Engineer: The target is a putative phage protein of the TIGR01671 family from Bacillales, possibly just one domain of it: MVNSRFKFRAWEKNLKEIIPVYNIDFEKRMINTDLAWRTFDEVELMQFTGLYDKHHKPIYEGDILRHPPKNEWEEKNFVAFEVFYHDNNNADNHVGFQMNRLHFHGAYAGYYMTEKFLPRYTEGMIVIGNVFENPELVAKKE

The starting design is a 94-residue minibinder: SAAEAVAAALRRLLASVDEIEDAELRERLRRLVARLEESGRASAETLEPLENTVRALLAVLDPADSGFSEEQRRSMGESAERRFERIVERAIAA

Predicted structure:
């Protein structure tokens, strides 16, 4: 049985796709997914956060979350949150996975804001993409 | 110049392919390189990840470091070829 937080996925920079990570060779600095190896420089590794969204989808580093829309207007007008790892050792209780509030989409203009990354909040949210596959969800609209 | 950069990247890629011991794999990869060249889409940006694919395979197959069976080595070669081909296909389609 594996309930480990030591699960990874990777952005494959050359093929522009998310791939599962089956092996990490730290000595050779390479990963593989299907026996084809990629160097660390060819991927962006993303760790499983240990938390799940409303639909029990595992939340990874780099995922983008939102609150589920309640109507048609909210489908286009919403606030999204980027999941990231904060490793600033000078910040009290800030080391670990957190959420940045992204700008509002649609009618809202926004700013980034750090959010607490807690189970009772993520269990009510949904993963709608990630920063690699969905750069449009991160980019500021004018 | 850009033409000189492409020629240099191509020479490095083909030199790396020449190091592969599996003759059938070498030839299949050479054909993929030829296909990329004939398309007119070869660039330093497209050739570098191809060389990286081959170099990563060679590093894993190094006899001093490898505990892999013959079947695992063949599977690794086939997987590297699939990545190589996908990169070539994306470059041609772009």
């Amino acid at each position: 049985m594996v309930n480990s937080r030591f699960k990874f996925r990777a952005w494959e920079k050359n093929l522009k796709e998310i791939i599962p990570v089956y092996n990490i060779d730290f000595e050779k600095r390479m990963i593989n997914t299907d026996l084809a190896w990629r160097t660390f420089d060819e991927v962006e590794l993303m760790q499983f956060t240990g938390l799940y969204d409303k639909h029990h989808k595992p939340i990874y580093e780099g995922d983008i979350l939102r609150h589920p829309p309640k109507n048609e207007w909210e489908e286009k007008n919403f606030v999204a949150f980027e999941v990231f790892y904060h490793d600033n050792n000078n910040a009290d209780n800030h080391v670990g996975f957190q959420m940045n509030r992204l700008h509002f989409h649609g009618a809202y203009a926004g700013y980034y804001m750090t959010e607490k990354f807690l189970p009772r909040y993520t269990e009510g949210m949904i993963v709608i993409g990630n920063v690699f596959e969905n750069p449009e969800l991160v980019a500021k609209k004018e | 110049s850009a033409a000189e950069a492409v020629a240099a990247a191509l020479r490095r890629l083909l030199a790396s392919v020449d190091e592969i011991e599996d003759a059938e794999l070498r030839e299949r990869l050479r054909r993929l390189v030829a296909r990329l060249e004939e398309s007119g889409r070869a660039s330093a940006e497209t050739l570098e990840p191809l060389e990286n694919t081959v170099r990563a395979l060679l590093a894993v197959l190094d006899p001093a470091d490898s505990g892999f069976s013959e079947e695992q080595r063949r599977s690794m070669g086939e997987s590297a070829e699939r990545r190589f081909e996908r990169i070539v296909e994306r470059a041609i389609a772009a």

Where do they meet?

Analyst: Mainly at the target's loops around N14 and L15 and from K28 to T39, along with strand residues K16 and E17 and helical E42. The binder presents helices 3 and 4 and the loop between them. No experimental measurements are used here, so structures and binding outcomes alike are computational predictions.

Engineer: Take I87->L. The binder's I87, in helix 4, packs against the target's N14 and L15. Is this candidate predicted to bind better or worse than the starting design?

Analyst: Better, and it becomes the working design. Leucine lies against the same residues, so the contacts don't explain the gain. It may simply sit more comfortably in a helix than isoleucine, which branches close to the backbone.

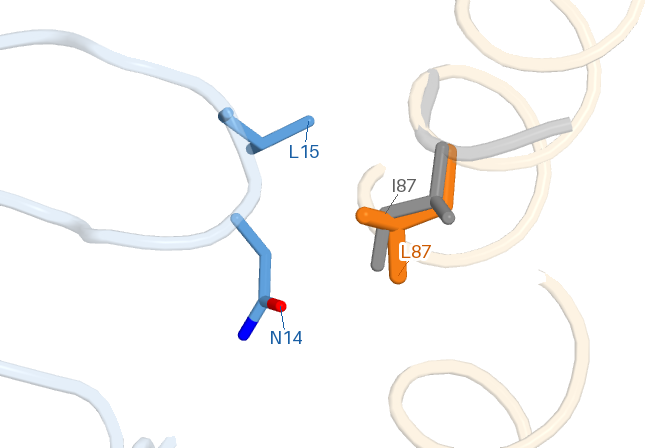
The I87->L mutation beside target N14 and L15, with the old side chain gray, the new one orange and target residues blue. Throughout, dashed lines are the polar contacts of just the one model drawn; a bond that most other predictions lack is treated as absent in the text.

Engineer: L87->G removes the side chain now resting on the target's N14 and L15. True or false: the candidate is predicted to bind less tightly than the working design.

Analyst: False; predicted binding is tighter, and G87 is carried forward. Glycine only grazes L15, and the binder shifts. Its N52 gains a hydrogen bond to target N14, A56 packs against E42, and L57 against W37. Meanwhile, N52 stops packing on E42, and S79 on L35 and A36. Removing the bulk probably lets helix 3 settle into a better position.

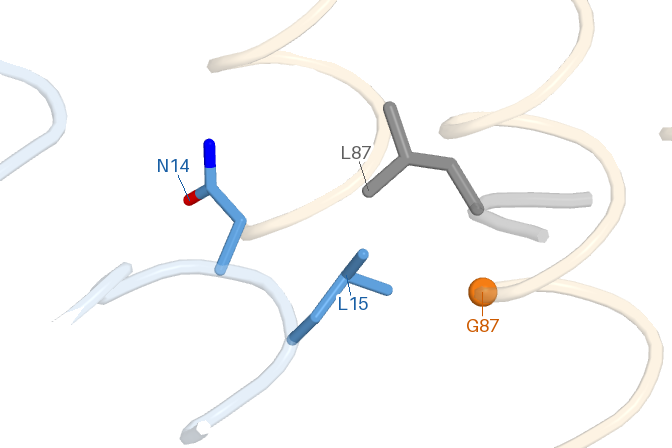
The L87->G mutation with target N14 and L15.

Engineer: The binder's N52, in helix 3, now hydrogen-bonds to target N14. Does N52->D make it less effective in the predictions?

Analyst: Yes, far less, so N52 stays. The candidate has no reliable bound arrangement. Asparagine can both donate and accept hydrogen bonds, whereas aspartate only accepts them and brings a negative charge near the target's E42. Either difference could be responsible.

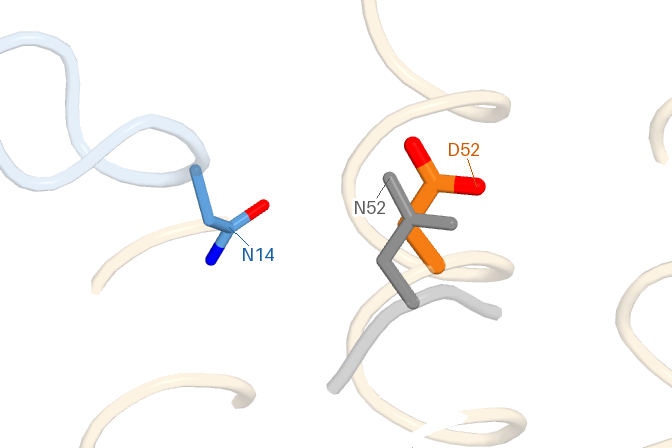
The N52->D mutation with target N14.

Engineer: F68, in the binder's loop between helices 3 and 4, lies against the target's K28 and M30. Would F68->D be expected to bind less well?

Analyst: Yes, much less well, and it is set aside. No convincing complex emerges. Aspartate might seem a good partner for lysine, but the ring probably serves to cover methionine and the hydrocarbon stem of lysine, which a short, charged group cannot do.

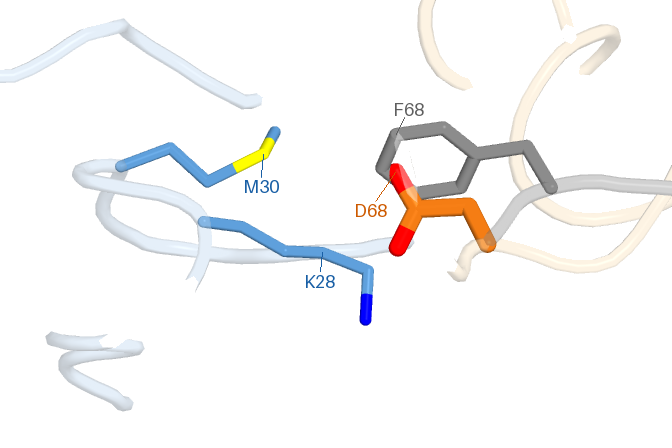
The F68->D variant laid onto the earlier design's pose, with target K28 and M30.

Engineer: F68->Q puts a longer, neutral side chain in place of that ring on K28 and M30. Is it a better binder than the working design, as modelled?

Analyst: No, a far poorer one, again without a dependable placement on the target. F68 stays. Since a neutral replacement also fares badly, charge alone is unlikely to explain the aspartate result. Both lack phenylalanine's broad nonpolar surface.

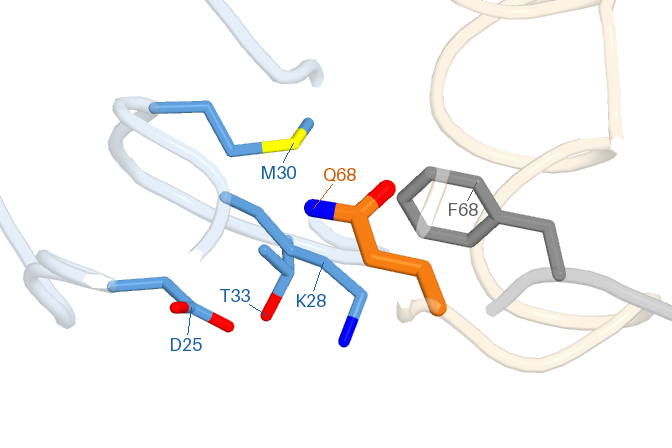
The F68->Q variant laid onto the earlier design's pose, with target D25, K28, M30 and T33.

Engineer: The binder's A56, in helix 3, sits against target W37 and E42. Should A56->Q count as a predicted downgrade?

Analyst: Yes, a large one, and alanine is kept. The bound position becomes uncertain. The likely trouble is space: a methyl group lets the helix approach closely, while glutamine needs much more room.

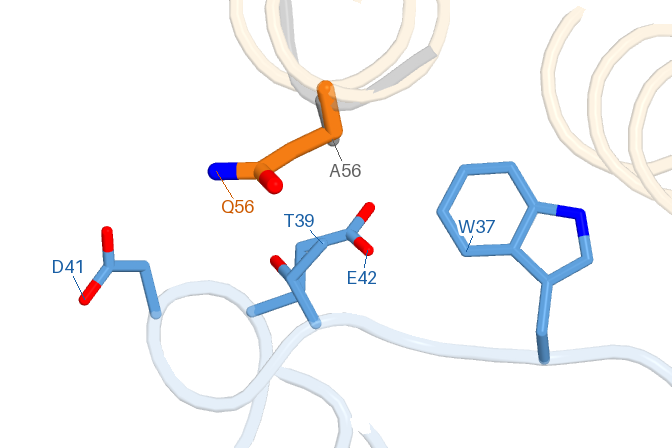
The A56->Q variant laid onto the earlier design's pose, with target W37, T39, D41 and E42.

Engineer: P49, earlier in the binder's helix 3, packs against target N14. Is P49->A predicted to bind better or worse?

Analyst: Neither; about the same, so the working design keeps P49. Alanine still packs against N14, and the binder's E45 gains a salt bridge to target K16 without a net benefit. The proline ring itself appears unnecessary for this contact.

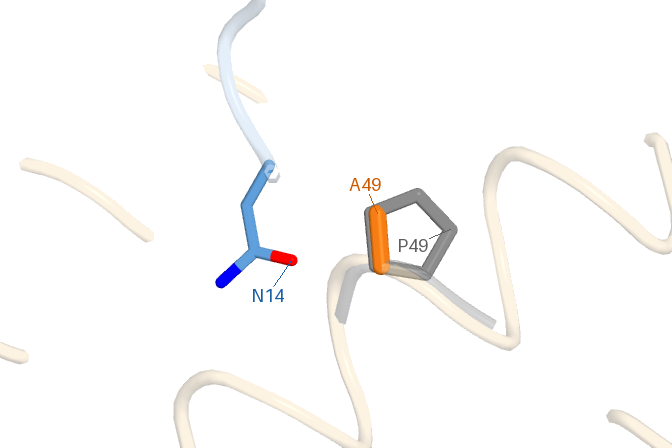
The P49->A mutation with target N14.

Engineer: V60, in the binder's helix 3, rests on target W37. True or false: V60->E is expected to bind less tightly.

Analyst: True, by a wide margin, and V60 stays. The candidate cannot be placed on the target with confidence. Valine offers the tryptophan a nonpolar surface, and burying a carboxylate there would probably cost favorable interactions with water.

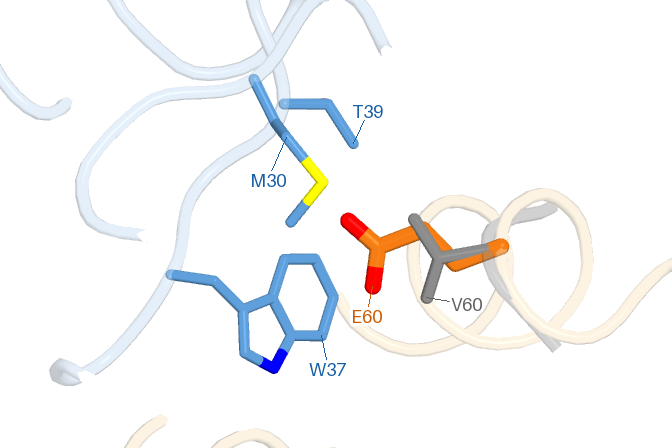
The V60->E variant laid onto the earlier design's pose, with target M30, W37 and T39.

Engineer: A56->V swaps the methyl touching target W37 and E42 for a branched, nonpolar group. Does that make the modelled binder less effective?

Analyst: Yes, far less, with no trustworthy binding pose, so A56 remains. Polar glutamine and nonpolar valine both fare badly, which points to size as the shared problem. There seems to be little room beyond alanine.

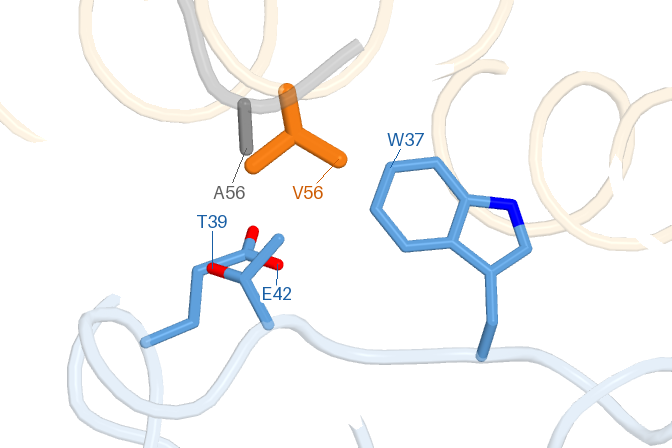
The A56->V variant laid onto the earlier design's pose, with target W37, T39 and E42.

Engineer: Its neighbor in helix 3, L57, also packs against target W37. Would L57->V be predicted to bind less well?

Analyst: Yes, much less well, and leucine is retained. No well-defined complex is predicted, even though the position stays hydrophobic. Valine is shorter and branches next to the backbone, so it may disturb the helix or its local packing.

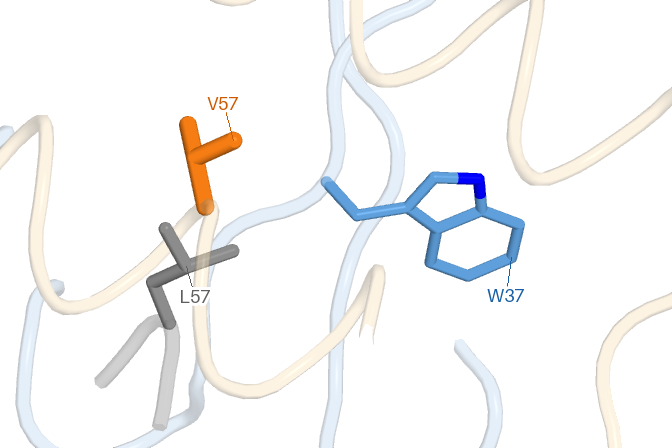
The L57->V mutation with target W37.

Engineer: T53, in the binder's helix 3, only brushes the target's N14 and E42. Is the T53->I candidate a better binder in the predictions?

Analyst: Yes, it is the better binder, and I53 joins G87 in the working design. Isoleucine packs against N14. It keeps threonine's branching but is larger and has no hydroxyl, so it plausibly fills space that threonine leaves open. Even a polar target residue offers surface to pack against.

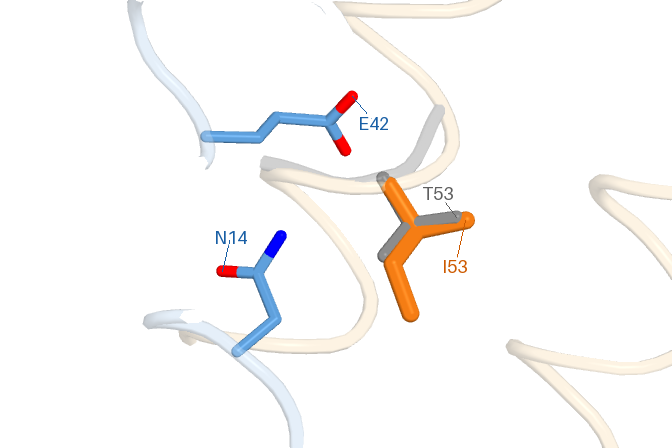
The T53->I mutation with target N14 and E42.

Engineer: V60->T replaces a methyl with a hydroxyl on the binder valine that contacts target W37. Is that a predicted downgrade?

Analyst: Yes, a plain downgrade, and V60 is kept. Threonine still packs against W37 and has nearly the same shape, so polarity is the likely cost. That fits the larger loss with charged glutamate.

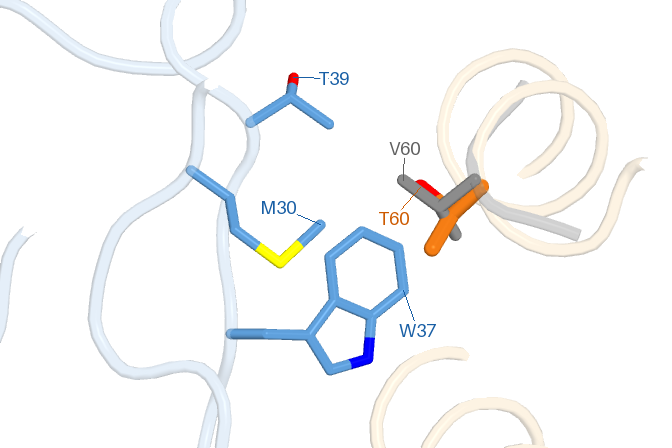
The V60->T variant at its position near target M30, W37 and T39.

Engineer: A8, in the binder's helix 1, makes no lasting contact with the target. Is A8->P expected to bind better or worse?

Analyst: Neither; about the same, and it is not adopted. Proline makes no lasting contact either. It often disrupts helices, so an unchanged binding prediction is no assurance that the fold is equally stable.

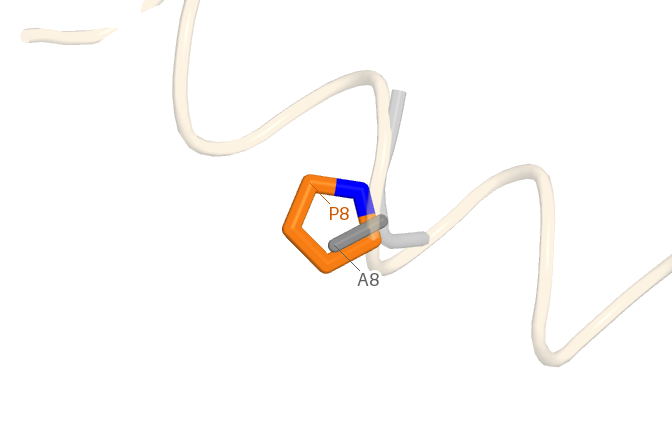
The A8->P mutation, with no target residue close enough to be drawn.

Engineer: L57->Y puts an aromatic ring where the binder's leucine meets target W37. True or false: predicted binding is less tight.

Analyst: False; it is roughly equal, and L57 stays. Tyrosine hardly contacts W37, so lost contact alone is unlikely to explain the valine result. Leucine and tyrosine are both larger than valine and unbranched next to the backbone, which may be what matters. The comparison is imperfect, because only the tyrosine candidate carries I53.

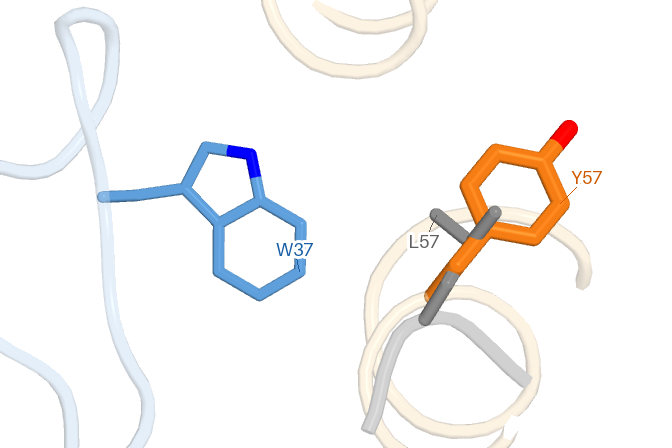
The L57->Y mutation with target W37.

Engineer: E24, in the binder's helix 2, has no persistent target contact. Does E24->D make the binder less effective, as computed?

Analyst: No, about equally effective, and E24 is retained. Aspartate keeps the charge and also stays clear of the target, so the interface probably sees little difference.

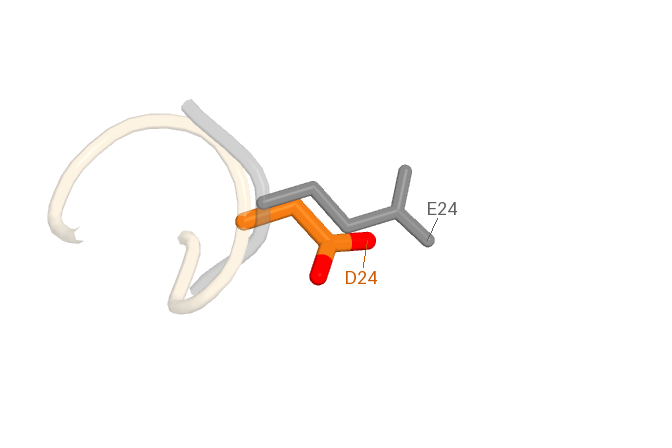
The E24->D mutation, with no target residue close enough to be drawn.

Engineer: G67, beside F68 in the binder's loop, just grazes target K28. Would G67->D be expected to bind less well?

Analyst: No, about as well, and the working design is unchanged. Aspartate forms a salt bridge with K28. Such a pair at the edge of an interface competes with water, which may be why it brings no clear gain.

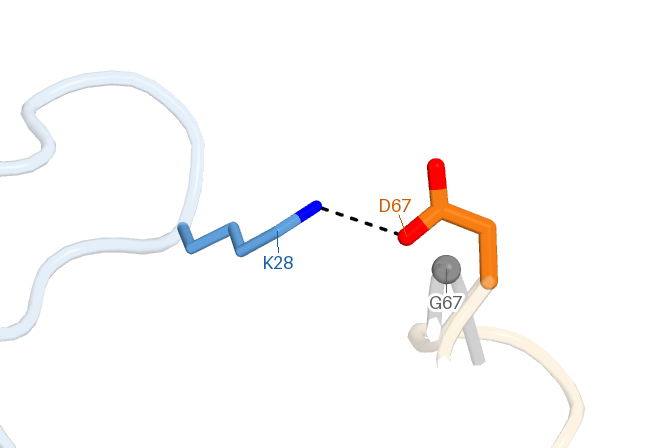
The G67->D mutation with target K28.

Engineer: G67->A adds a methyl at that same faint contact with target K28. Is it predicted to be the better binder?

Analyst: No, they are on par, so G67 stays. Alanine touches K28 just as lightly. Together with the aspartate result, this suggests the loop has room for a small side chain and does not depend on glycine's flexibility.

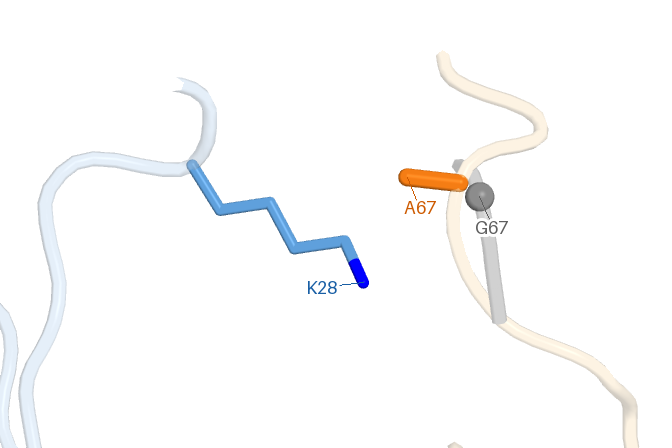
The G67->A mutation with target K28.

Engineer: Which design comes out best overall?

Analyst: The one carrying T53->I and I87->G, the latter reached by way of leucine. It is predicted to bind far better than the starting design, with a confidently modelled interface. Its sequence is: SAAEAVAAALRRLLASVDEIEDAELRERLRRLVARLEESGRASAETLEPLENIVRALLAVLDPADSGFSEEQRRSMGESAERRFERGVERAIAA

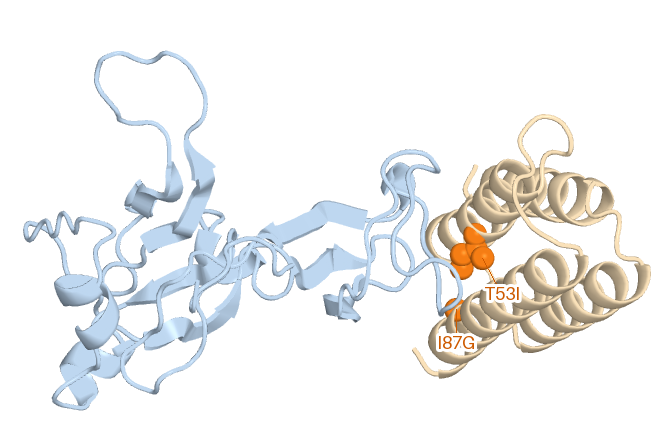
The whole final complex, with the target pale blue, the binder pale orange and the side chains that differ from the start as orange spheres.

Engineer: What does this target want from a binder?

Analyst: The predictions favor a close, nonpolar fit around its W37. On the binder, that means small alanine at 56, hydrophobic valine at 60, and leucine at 57, where tyrosine is tolerated. At target N14, they favor a hydrogen-bonding asparagine at 52 and isoleucine packing from 53, with proline or alanine at 49. F68 covers target K28 and M30, and glycine at 87 appears to give the binder room to settle.

Helix 4 supplies further modelled contacts, though no mutation tests them. The binder's Q72 hydrogen-bonds to target D34, M76 and R83 both pack against and hydrogen-bond with W37, and R86 forms a salt bridge with E17. R83, R86 and R90 lie against target L15, although R83 also sits close to the like charge of R38.

The predictions argue against aspartate at 52, extra bulk at 56, valine at 57, and polar or charged replacements at 60 and 68. Added salt bridges to the target's K16 or K28 bring no clear predicted benefit, so the priority is to preserve the snug packing around W37 and M30 and the hydrogen bond to N14.